User: The target is a PepSY domain-containing protein from Nitrososphaerota: MTPVRNQKDVEKAASRAIEALYGPEIKDLRIRVLLPFPNEHKQEGWDANVTFLLKGKQYTVDLLINQDDGQITNARLIDTMTPL

The starting antibody Fv, numbered sequentially along each chain, is: VH: EVQLLESGGGLVQPGGSLRLSCAASGFTFSDYYMSWVRQAPGKGLEWVSSISGLTGSTYYADSVKGRFTISRDNSKNTLYLQMNSLRAEDTAVYYCARDYPTGSDYGDGFDVWGQGTTVTVSS VL: QAVLTQPASLSASPGASASLTCTLRSGINVGNYDIYWYQQKPGSPPQYLLRYYSDSDKQQGSGVPSRFSGSKDASANAGILLISGLQSEDEADYYCMIDHLLSTVFGGGTKLTVL

The two are predicted to dock like this:
């Protein structure tokens, strides 16, 4: 298990998680918002709002990521939209 | 040996555009994040932008968002920085740097730097 | 204010030690960050020195002498670069760096004078 200490570690963990949830055809994954979870003083992980493209639609998903091992402790679909 | 060589710097008027290139050799280019870091005359280092070798995700300093575009061509081992709407404060030496590995291994950020290319934005 | 603060200058004698500080702003905790250090001599690009996270998780840059070492001072919320046995060639600018949220941030740099 790999610690998650920065946005680049978050990208690796998020890419694995989103590919596992939505399949290998996802594209253009980006971290839109990144916050320490639950807060900067008691940080146990990361709250990452990510977007990606799949089959012509943009998905927005919130991920909670454990900082010690990079495991996803929660994933929540926020929105889907057709990009302009 | 690992090498990075920047090019494309020059003199440009405010509002103008310039494209920088960085030729990489001696390592598997696609296995690394790549970054641009700049240094204004007599000033410190300022991170400009980074790009993932894994996903192509891009990251920008607030000072350049919307004006600069980082890109890479893994088949040519080349990193690019398209700079638009240039301002006097963009005057600097621009360094290409190898950033973290994109794989499962932890590596060191900015462990190899190029010699830099100079951009001067002046009327 | 600034994410990382470094003193602008520091002087020390040949053979002595220099302790260069990199203080994180209030609200972020040095214990959660890899602290990177770079050396820059006039007319040259920066060179990677080392990374420090903890005594069990650190890395020396290729060819960097062991007299360069990293540490953290938790009570000061700071990363520390220690240079022991100072030599004249250690006279340079020194930068710290962290990855913070979606950005990479450098400190303002410290000019070390060996005299």
């Amino acid at each position: 298990m790999t610690p998650v200490r920065n946005q680049k570690d978050v990208e690796k963990a998020a890419s694995r998680a989103i590919e596992a949830l939505y399949g290998p055809e996802i594209k253009d994954l980006r971290i839109r918002v990144l916050l320490p979870f639950p807060n900067e003083h008691k940080q146990e992980g990361w709250d990452a709002n990510v977007t990606f493209l799949l089959k012509g639609k943009q998905y927005t998903v919130d991920l909670l990521i454990n900082q010690d091992d990079g495991q996803i402790t929660n994933a929540r679909l926020i929105d889907t939209m057709t990009p302009l | 040996e690992v090498q990075l060589l920047e090019s494309g710097g020059g003199l440009v008027q405010p509002g103008g555009s310039l494209r920088l290139s960085c030729a990489a050799s001696g390592f598997t280019f696609s296995d690394y994040y790549m970054s641009w870091v700049r240094q204004a005359p007599g000033k410190g280092l300022e991170w400009v932008s980074s790009i993932s070798g894994l996903t192509g995700s891009t990251y920008y300093a607030d000072s350049v968002k919307g004006r600069f575009t980082i890109s890479r061509d893994n088949s040519k081992n080349t990193l690019y920085l398209q700079m638009n709407s240039l301002r006097a404060e963009d005057t600097a030496v621009y360094y290409c740097a190898r950033d973290y590995p994109t794989g499962s291994d932890y590596g060191d950020g900015f462990d190899v730097w190029g010699q830099g290319t100079t951009v001067t934005v002046s009327s | 204010q600034a994410v990382l603060t470094q003193p602008a200058s520091l002087s020390a004698s040949p053979g002595a030690s220099a302790s260069l500080t990199c203080t994180l702003r209030s609200g972020i905790n040095v214990g959660n960050y890899d602290i990177y250090w770079y050396q820059q001599k006039p007319g040259s690009p920066p060179q990677y020195l080392l990374r420090y996270y903890s005594d069990s998780d650190k890395q020396q840059g290729s060819g960097v002498p062991s007299r360069f070492s990293g540490s953290k001072d938790a009570s000061a919320n700071a990363g520390i670069l220690l240079i022991s046995g100072l030599q004249s060639e250690d006279e340079a600018d020194y930068y710290c760096m962290i990855d913070h949220l979606l950005s990479t941030v450098f400190g303002g740099g410290t000019k070390l004078t060996v005299l």

Expert: All structures and binding outcomes here are predictions, with no experimental measurements behind them.

User: VH Thr55 lies against target Glu11 and hydrogen-bonds to it, while the VH Gly103 backbone bonds to target Lys12. Is a design with VH Thr55→Val and VH Gly103→Thr worse at binding than the start?

Expert: No, it is predicted to be about equivalent, so the start remains the current lead. Neither new residue keeps a steady target contact. Valine lacks threonine's hydroxyl, but the lost bonds apparently add little here.

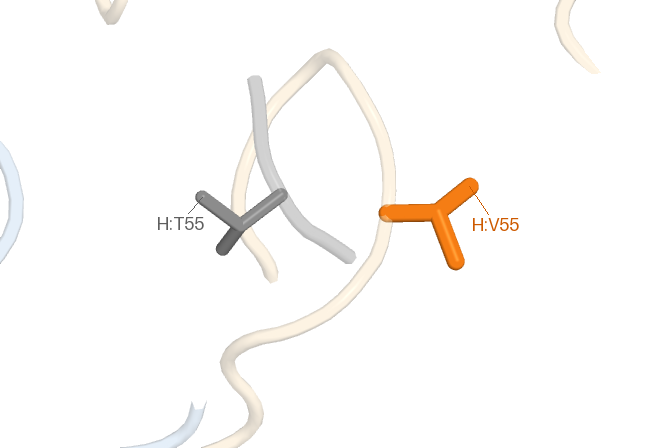
VH Thr55→Val, with the old binder overlaid on the new pose; close-ups show old side chains gray, new ones orange and any nearby target residues blue. Here and below, any dashes link polar atoms that lie close in one sampled model; some don't hold up in repeat predictions, and the text doesn't count them.

User: VH Tyr106 rests on target Pro3, and VL Leu102 on target Ile31 and Leu34. I only have budget for designs that improve binding. Does VH Tyr106→Leu with VL Leu102→Arg qualify?

Expert: It doesn't; predicted binding drops sharply, and no reliable pose emerges. Putting a charge against a hydrophobic patch is a plausible cause, though the two mutations aren't tested separately.

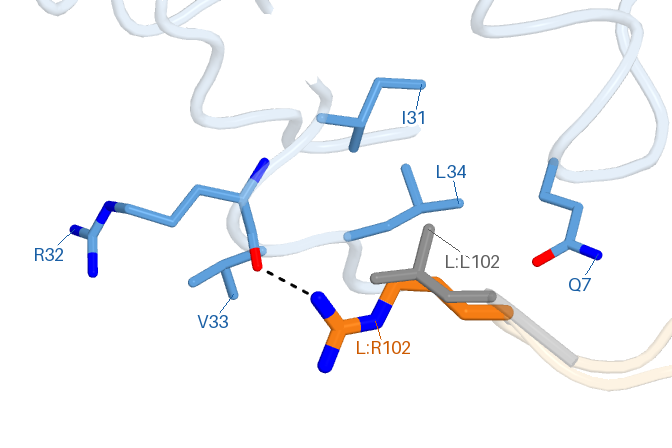
VL Leu102→Arg beside target Gln7, Ile31 and Leu34.

User: VL Asp57 forms a salt bridge with target Arg5, while VL Leu101 only grazes target Gln7, Leu34, Pro36 and Trp46. With VL Asp57→Asn and VL Leu101→Gly, would binding get stronger?

Expert: No, it is expected to weaken instead. The pose is too uncertain to read, but asparagine gives up the charge that pairs with target Arg5, and glycine may loosen CDR-L3.

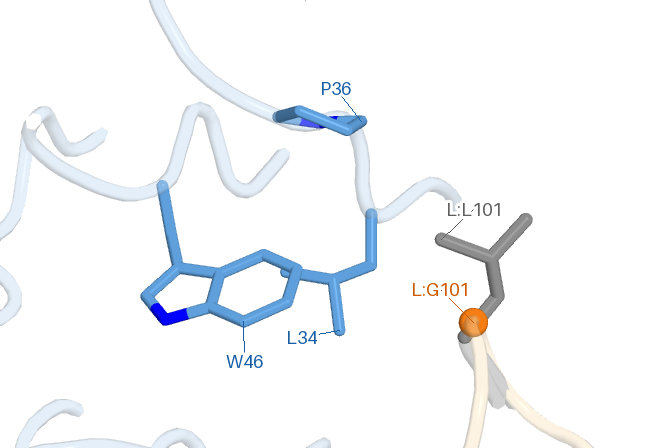
VL Leu101→Gly with target Leu34, Pro36 and Trp46.

User: VH Ser57 hydrogen-bonds to target Glu11 and the backbone of target Leu29. Does VH Ser57→Ala, with VL Leu101→Ile at that lightly touching position, bind worse than the current lead?

Expert: No, it is predicted to bind better and becomes the current lead. VH Ala57 sits against target Arg30, VL Ile101 meets target Leu34 and Pro36, and VL His100 gains packing and a hydrogen bond with target Glu40. Isoleucine's branching may fit that hydrophobic surface better, although either mutation could supply the gain.

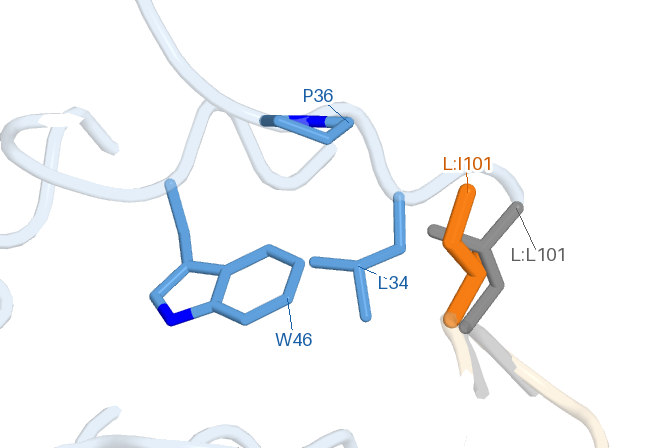
VL Leu101→Ile with target Leu34, Pro36 and Trp46.

User: VH Ala57 now touches target Arg30, and VL Asn32 skims target Arg5, Glu40, Gln43 and Gln67. Does VH Ala57→Ser with VL Asn32→Pro earn a place in my budget?

Expert: It doesn't; computed binding falls steeply, with no dependable pose. The starting design docks with serine at VH 57, so I suspect proline distorts CDR-L1, though the reversal may also cost something.

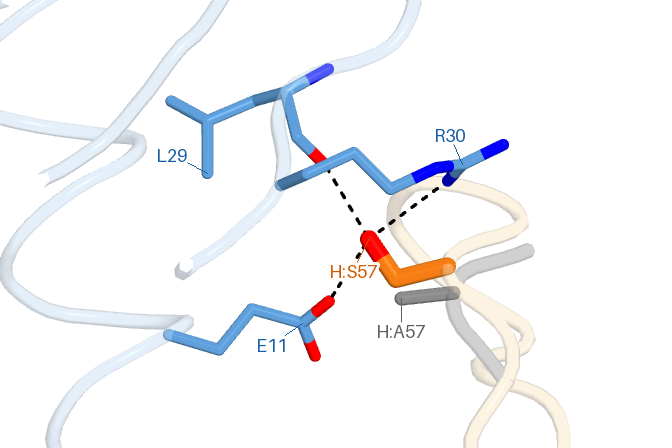
VH Ala57→Ser near target Glu11, Leu29 and Arg30.

User: VL Tyr53 lies against target Arg5, and VL Leu102 against target Ile31 and Leu34. Would VL Tyr53→Val and VL Leu102→Phe strengthen binding?

Expert: No, modelled binding becomes far weaker, and the complex is uncertain. Valine removes an aromatic face suited to arginine, while phenylalanine may be too bulky for leucine's place.

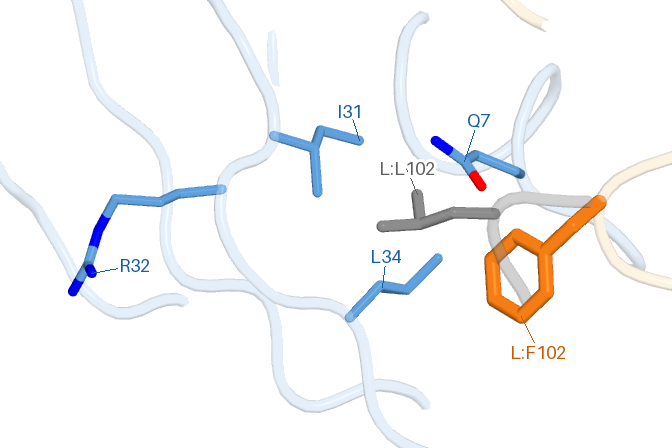
VL Leu102→Phe beside target Gln7, Ile31 and Leu34.

User: VL Ile101 contacts target Leu34 and Pro36, while VL Thr104 just brushes target Gln7 and Lys8. Is VL Ile101→Val with VL Thr104→Asp worse than the current lead?

Expert: Yes, it is predicted to be much worse. No trustworthy pose shows why. Valine offers less hydrophobic surface, and the new aspartate might repel those already gathered around target Lys8.

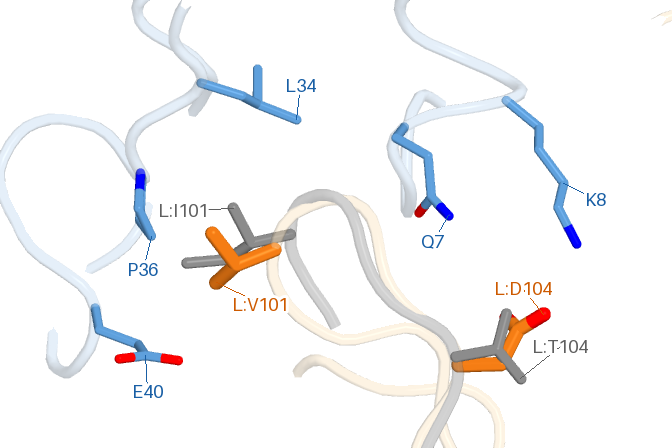
VL Ile101→Val and VL Thr104→Asp overlaid on the earlier pose, with target Gln7, Lys8, Leu34 and Pro36.

User: VH Leu54 touches target Glu11 and Lys12. VH Tyr100 lies along target Lys8, Asp9 and Lys12, hydrogen-bonding to that aspartate. Does VH Leu54→Tyr with VH Tyr100→Asp qualify as an improvement?

Expert: It doesn't; predicted binding goes down. VH Tyr54 reaches target Ser15 and hydrogen-bonds to target Glu19, while VH Asp100 forms a salt bridge with target Lys8. These gains may not repay the lost aromatic packing, and VL Ile28 and VL His100 also stop packing against target Glu40.

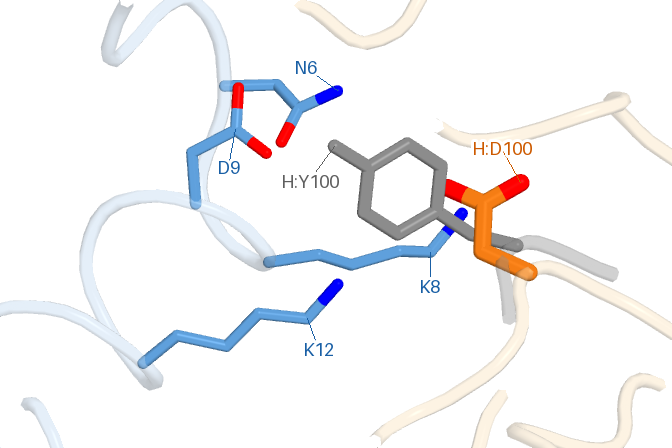
VH Tyr100→Asp among target Asn6, Lys8, Asp9 and Lys12.

User: In the current lead, VH Gly53 has no stable target contact, and VH Tyr106 packs and hydrogen-bonds with target Arg5. If the binder carried VH Gly53→Asp and VH Tyr106→Ile, would binding get stronger?

Expert: Yes, it is predicted to strengthen, and both mutations carry forward. The contacts don't explain it: neither new residue steadily touches the target, and some interactions disappear, including the VH Pro101 backbone bond to target Lys12.

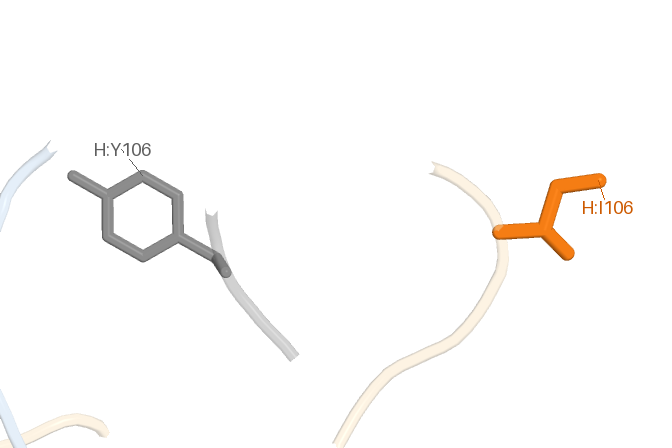
VH Tyr106→Ile, with the old binder overlaid on the new pose.

User: VH Tyr33 packs against target Lys8 and Glu11, hydrogen-bonding to the latter. VL Gly27 hardly reaches target Glu40 and His41. Is VH Tyr33→Leu with VL Gly27→Leu worse than the current lead?

Expert: Yes, computed binding is far worse. VH Leu33 keeps only target Lys8, and VL Leu27 stays peripheral. Losing tyrosine's hold on target Glu11 is the likelier cause, despite new hydrogen bonds from VH Tyr59 to that glutamate and from VL Asp99 to target Asn6.

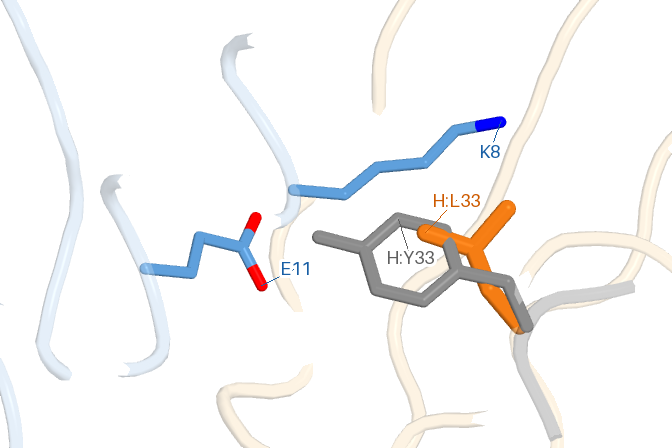
VH Tyr33→Leu with target Lys8 and Glu11.

User: VH Tyr33 holds target Lys8 and Glu11, and VH Tyr59 leans on target Gln7. Is VH Tyr33→Asn with VH Tyr59→Phe worth my budget?

Expert: It isn't; expected binding drops heavily, leaving no convincing pose. Asparagine is polar but probably too short to replace tyrosine, and phenylalanine removes another hydroxyl near target Glu11.

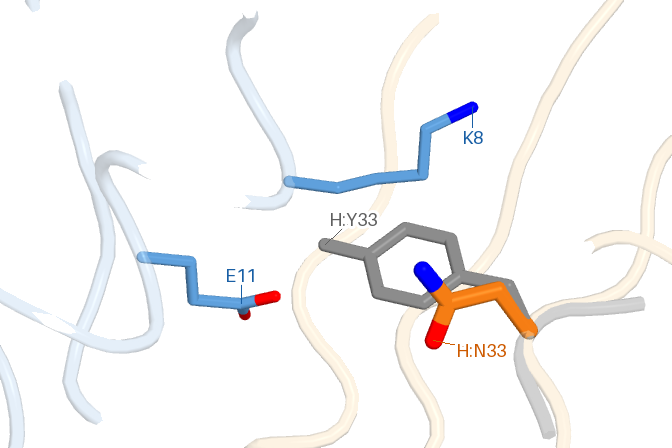
VH Tyr33→Asn with target Lys8 and Glu11.

User: Salt bridges join VH Asp99 to target Lys8 and VL Asp34 to target Arg5. Would VH Asp99→Tyr and VL Asp34→Gln make binding stronger?

Expert: No, it is predicted to weaken greatly. The new contacts can't be assigned, but both mutations remove a negative charge, probably leaving those basic target residues poorly compensated.

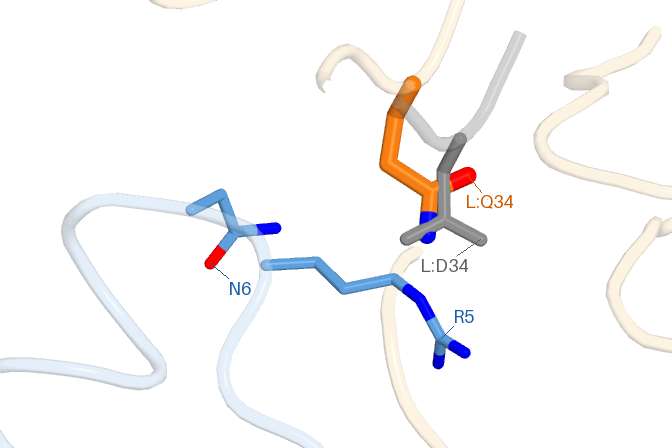
VL Asp34→Gln beside target Arg5 and Asn6.

User: What about VH Tyr33→Asn, at the contact with target Lys8 and Glu11, plus VL Ile101→Trp, against target Leu34 and Pro36? Is that worse than the current lead?

Expert: Yes, modelled binding is much worse. VL Trp101 spreads over target Leu35, Pro36, Glu40 and Trp46, but VH Asn33 loses target Glu11. The VL Asp99 salt bridge to target Lys8 and the VH Tyr100 bond to target Asp9 also go. Broader packing apparently can't offset a disrupted polar network, and tryptophan may itself add to the disruption.

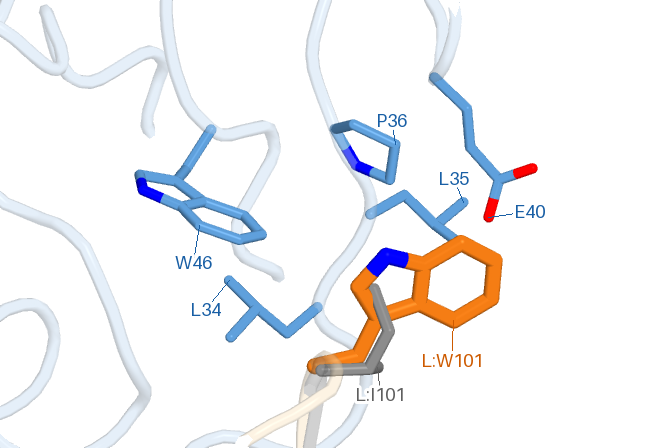
VL Ile101→Trp with target Leu34, Leu35, Pro36, Glu40 and Trp46.

User: VH Tyr59 rests on target Gln7, and VL Asp34 pairs with target Arg5. Does VH Tyr59→Pro with VL Asp34→Ser qualify for the budget?

Expert: It doesn't; predicted binding falls a long way, without a reliable pose. Proline may disturb the strand flanking the CDR-H2 loop, and serine cannot form the salt bridge.

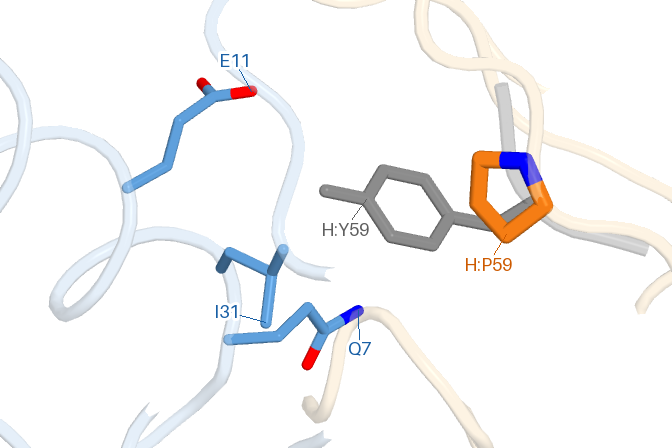
VH Tyr59→Pro overlaid on the earlier pose, with target Gln7, Glu11 and Ile31.

User: VH Ile106 makes no lasting target contact, and VL Ser103 only grazes target Gln7. With VH Ile106→Arg and VL Ser103→Pro, would binding get stronger?

Expert: Yes, it is predicted to strengthen, making this the current lead. VH Arg106 lies along target Thr2, Pro3 and Arg5 and forms a salt bridge with target Asp9, which may outweigh the like charge of target Arg5. VH Tyr33 and VH Ser50 gain hydrogen bonds to target Lys8, while some contacts go, including VL Leu102 with target Leu34. VL Pro103 has no steady contact but could stiffen its loop, so either mutation may contribute.

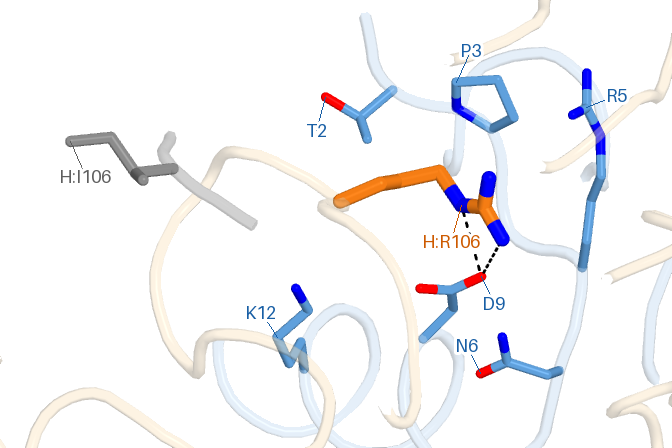
VH Ile106→Arg, with the old binder overlaid on the new pose, beside target Thr2, Pro3, Arg5 and Asp9.

User: Which design is best overall, and what does this target want?

Expert: The current lead is best, with predicted binding far better than the start's. It carries VH Gly53→Asp, Ser57→Ala and Tyr106→Arg, plus VL Leu101→Ile and Ser103→Pro: VH: EVQLLESGGGLVQPGGSLRLSCAASGFTFSDYYMSWVRQAPGKGLEWVSSISDLTGATYYADSVKGRFTISRDNSKNTLYLQMNSLRAEDTAVYYCARDYPTGSDRGDGFDVWGQGTTVTVSS VL: QAVLTQPASLSASPGASASLTCTLRSGINVGNYDIYWYQQKPGSPPQYLLRYYSDSDKQQGSGVPSRFSGSKDASANAGILLISGLQSEDEADYYCMIDHILPTVFGGGTKLTVL

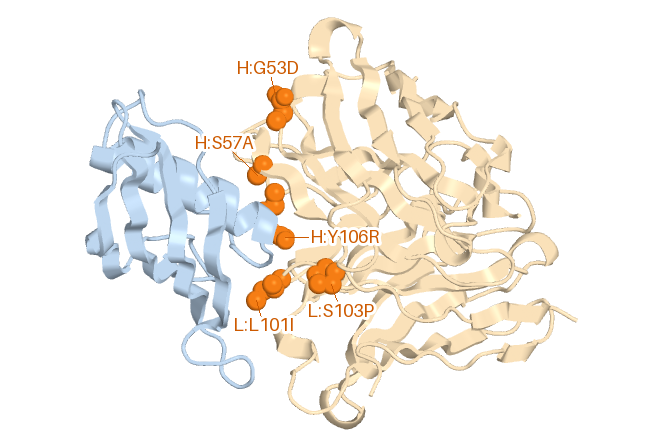
The final complex, with the target pale blue, the binder pale orange and side chains that differ from the start as orange spheres.

The predictions favor acidic and aromatic partners for the target's basic residues: VH Asp99 and VH Tyr100 at target Lys8, and VL Asp34, Asp57 and Tyr53 around target Arg5. They also favor tyrosine at VH 33 and VH 59, both hydrogen-bonded to target Glu11 in the final complex.

Elsewhere they prefer a small side chain at VH 57, an arginine at VH 106 that reaches target Asp9, and medium aliphatic residues in CDR-L3, with VL Ile101 on target Leu34, Pro36 and Trp46 and VL Leu102 on target Gln7.

Because the mutations come in pairs, these individual preferences are inferences. The predictions argue against neutralizing the salt-bridging aspartates, replacing VH Tyr33, adding charge or bulk at VL 102, and placing proline at VL 32 or VH 59, although VL 103 accommodates it.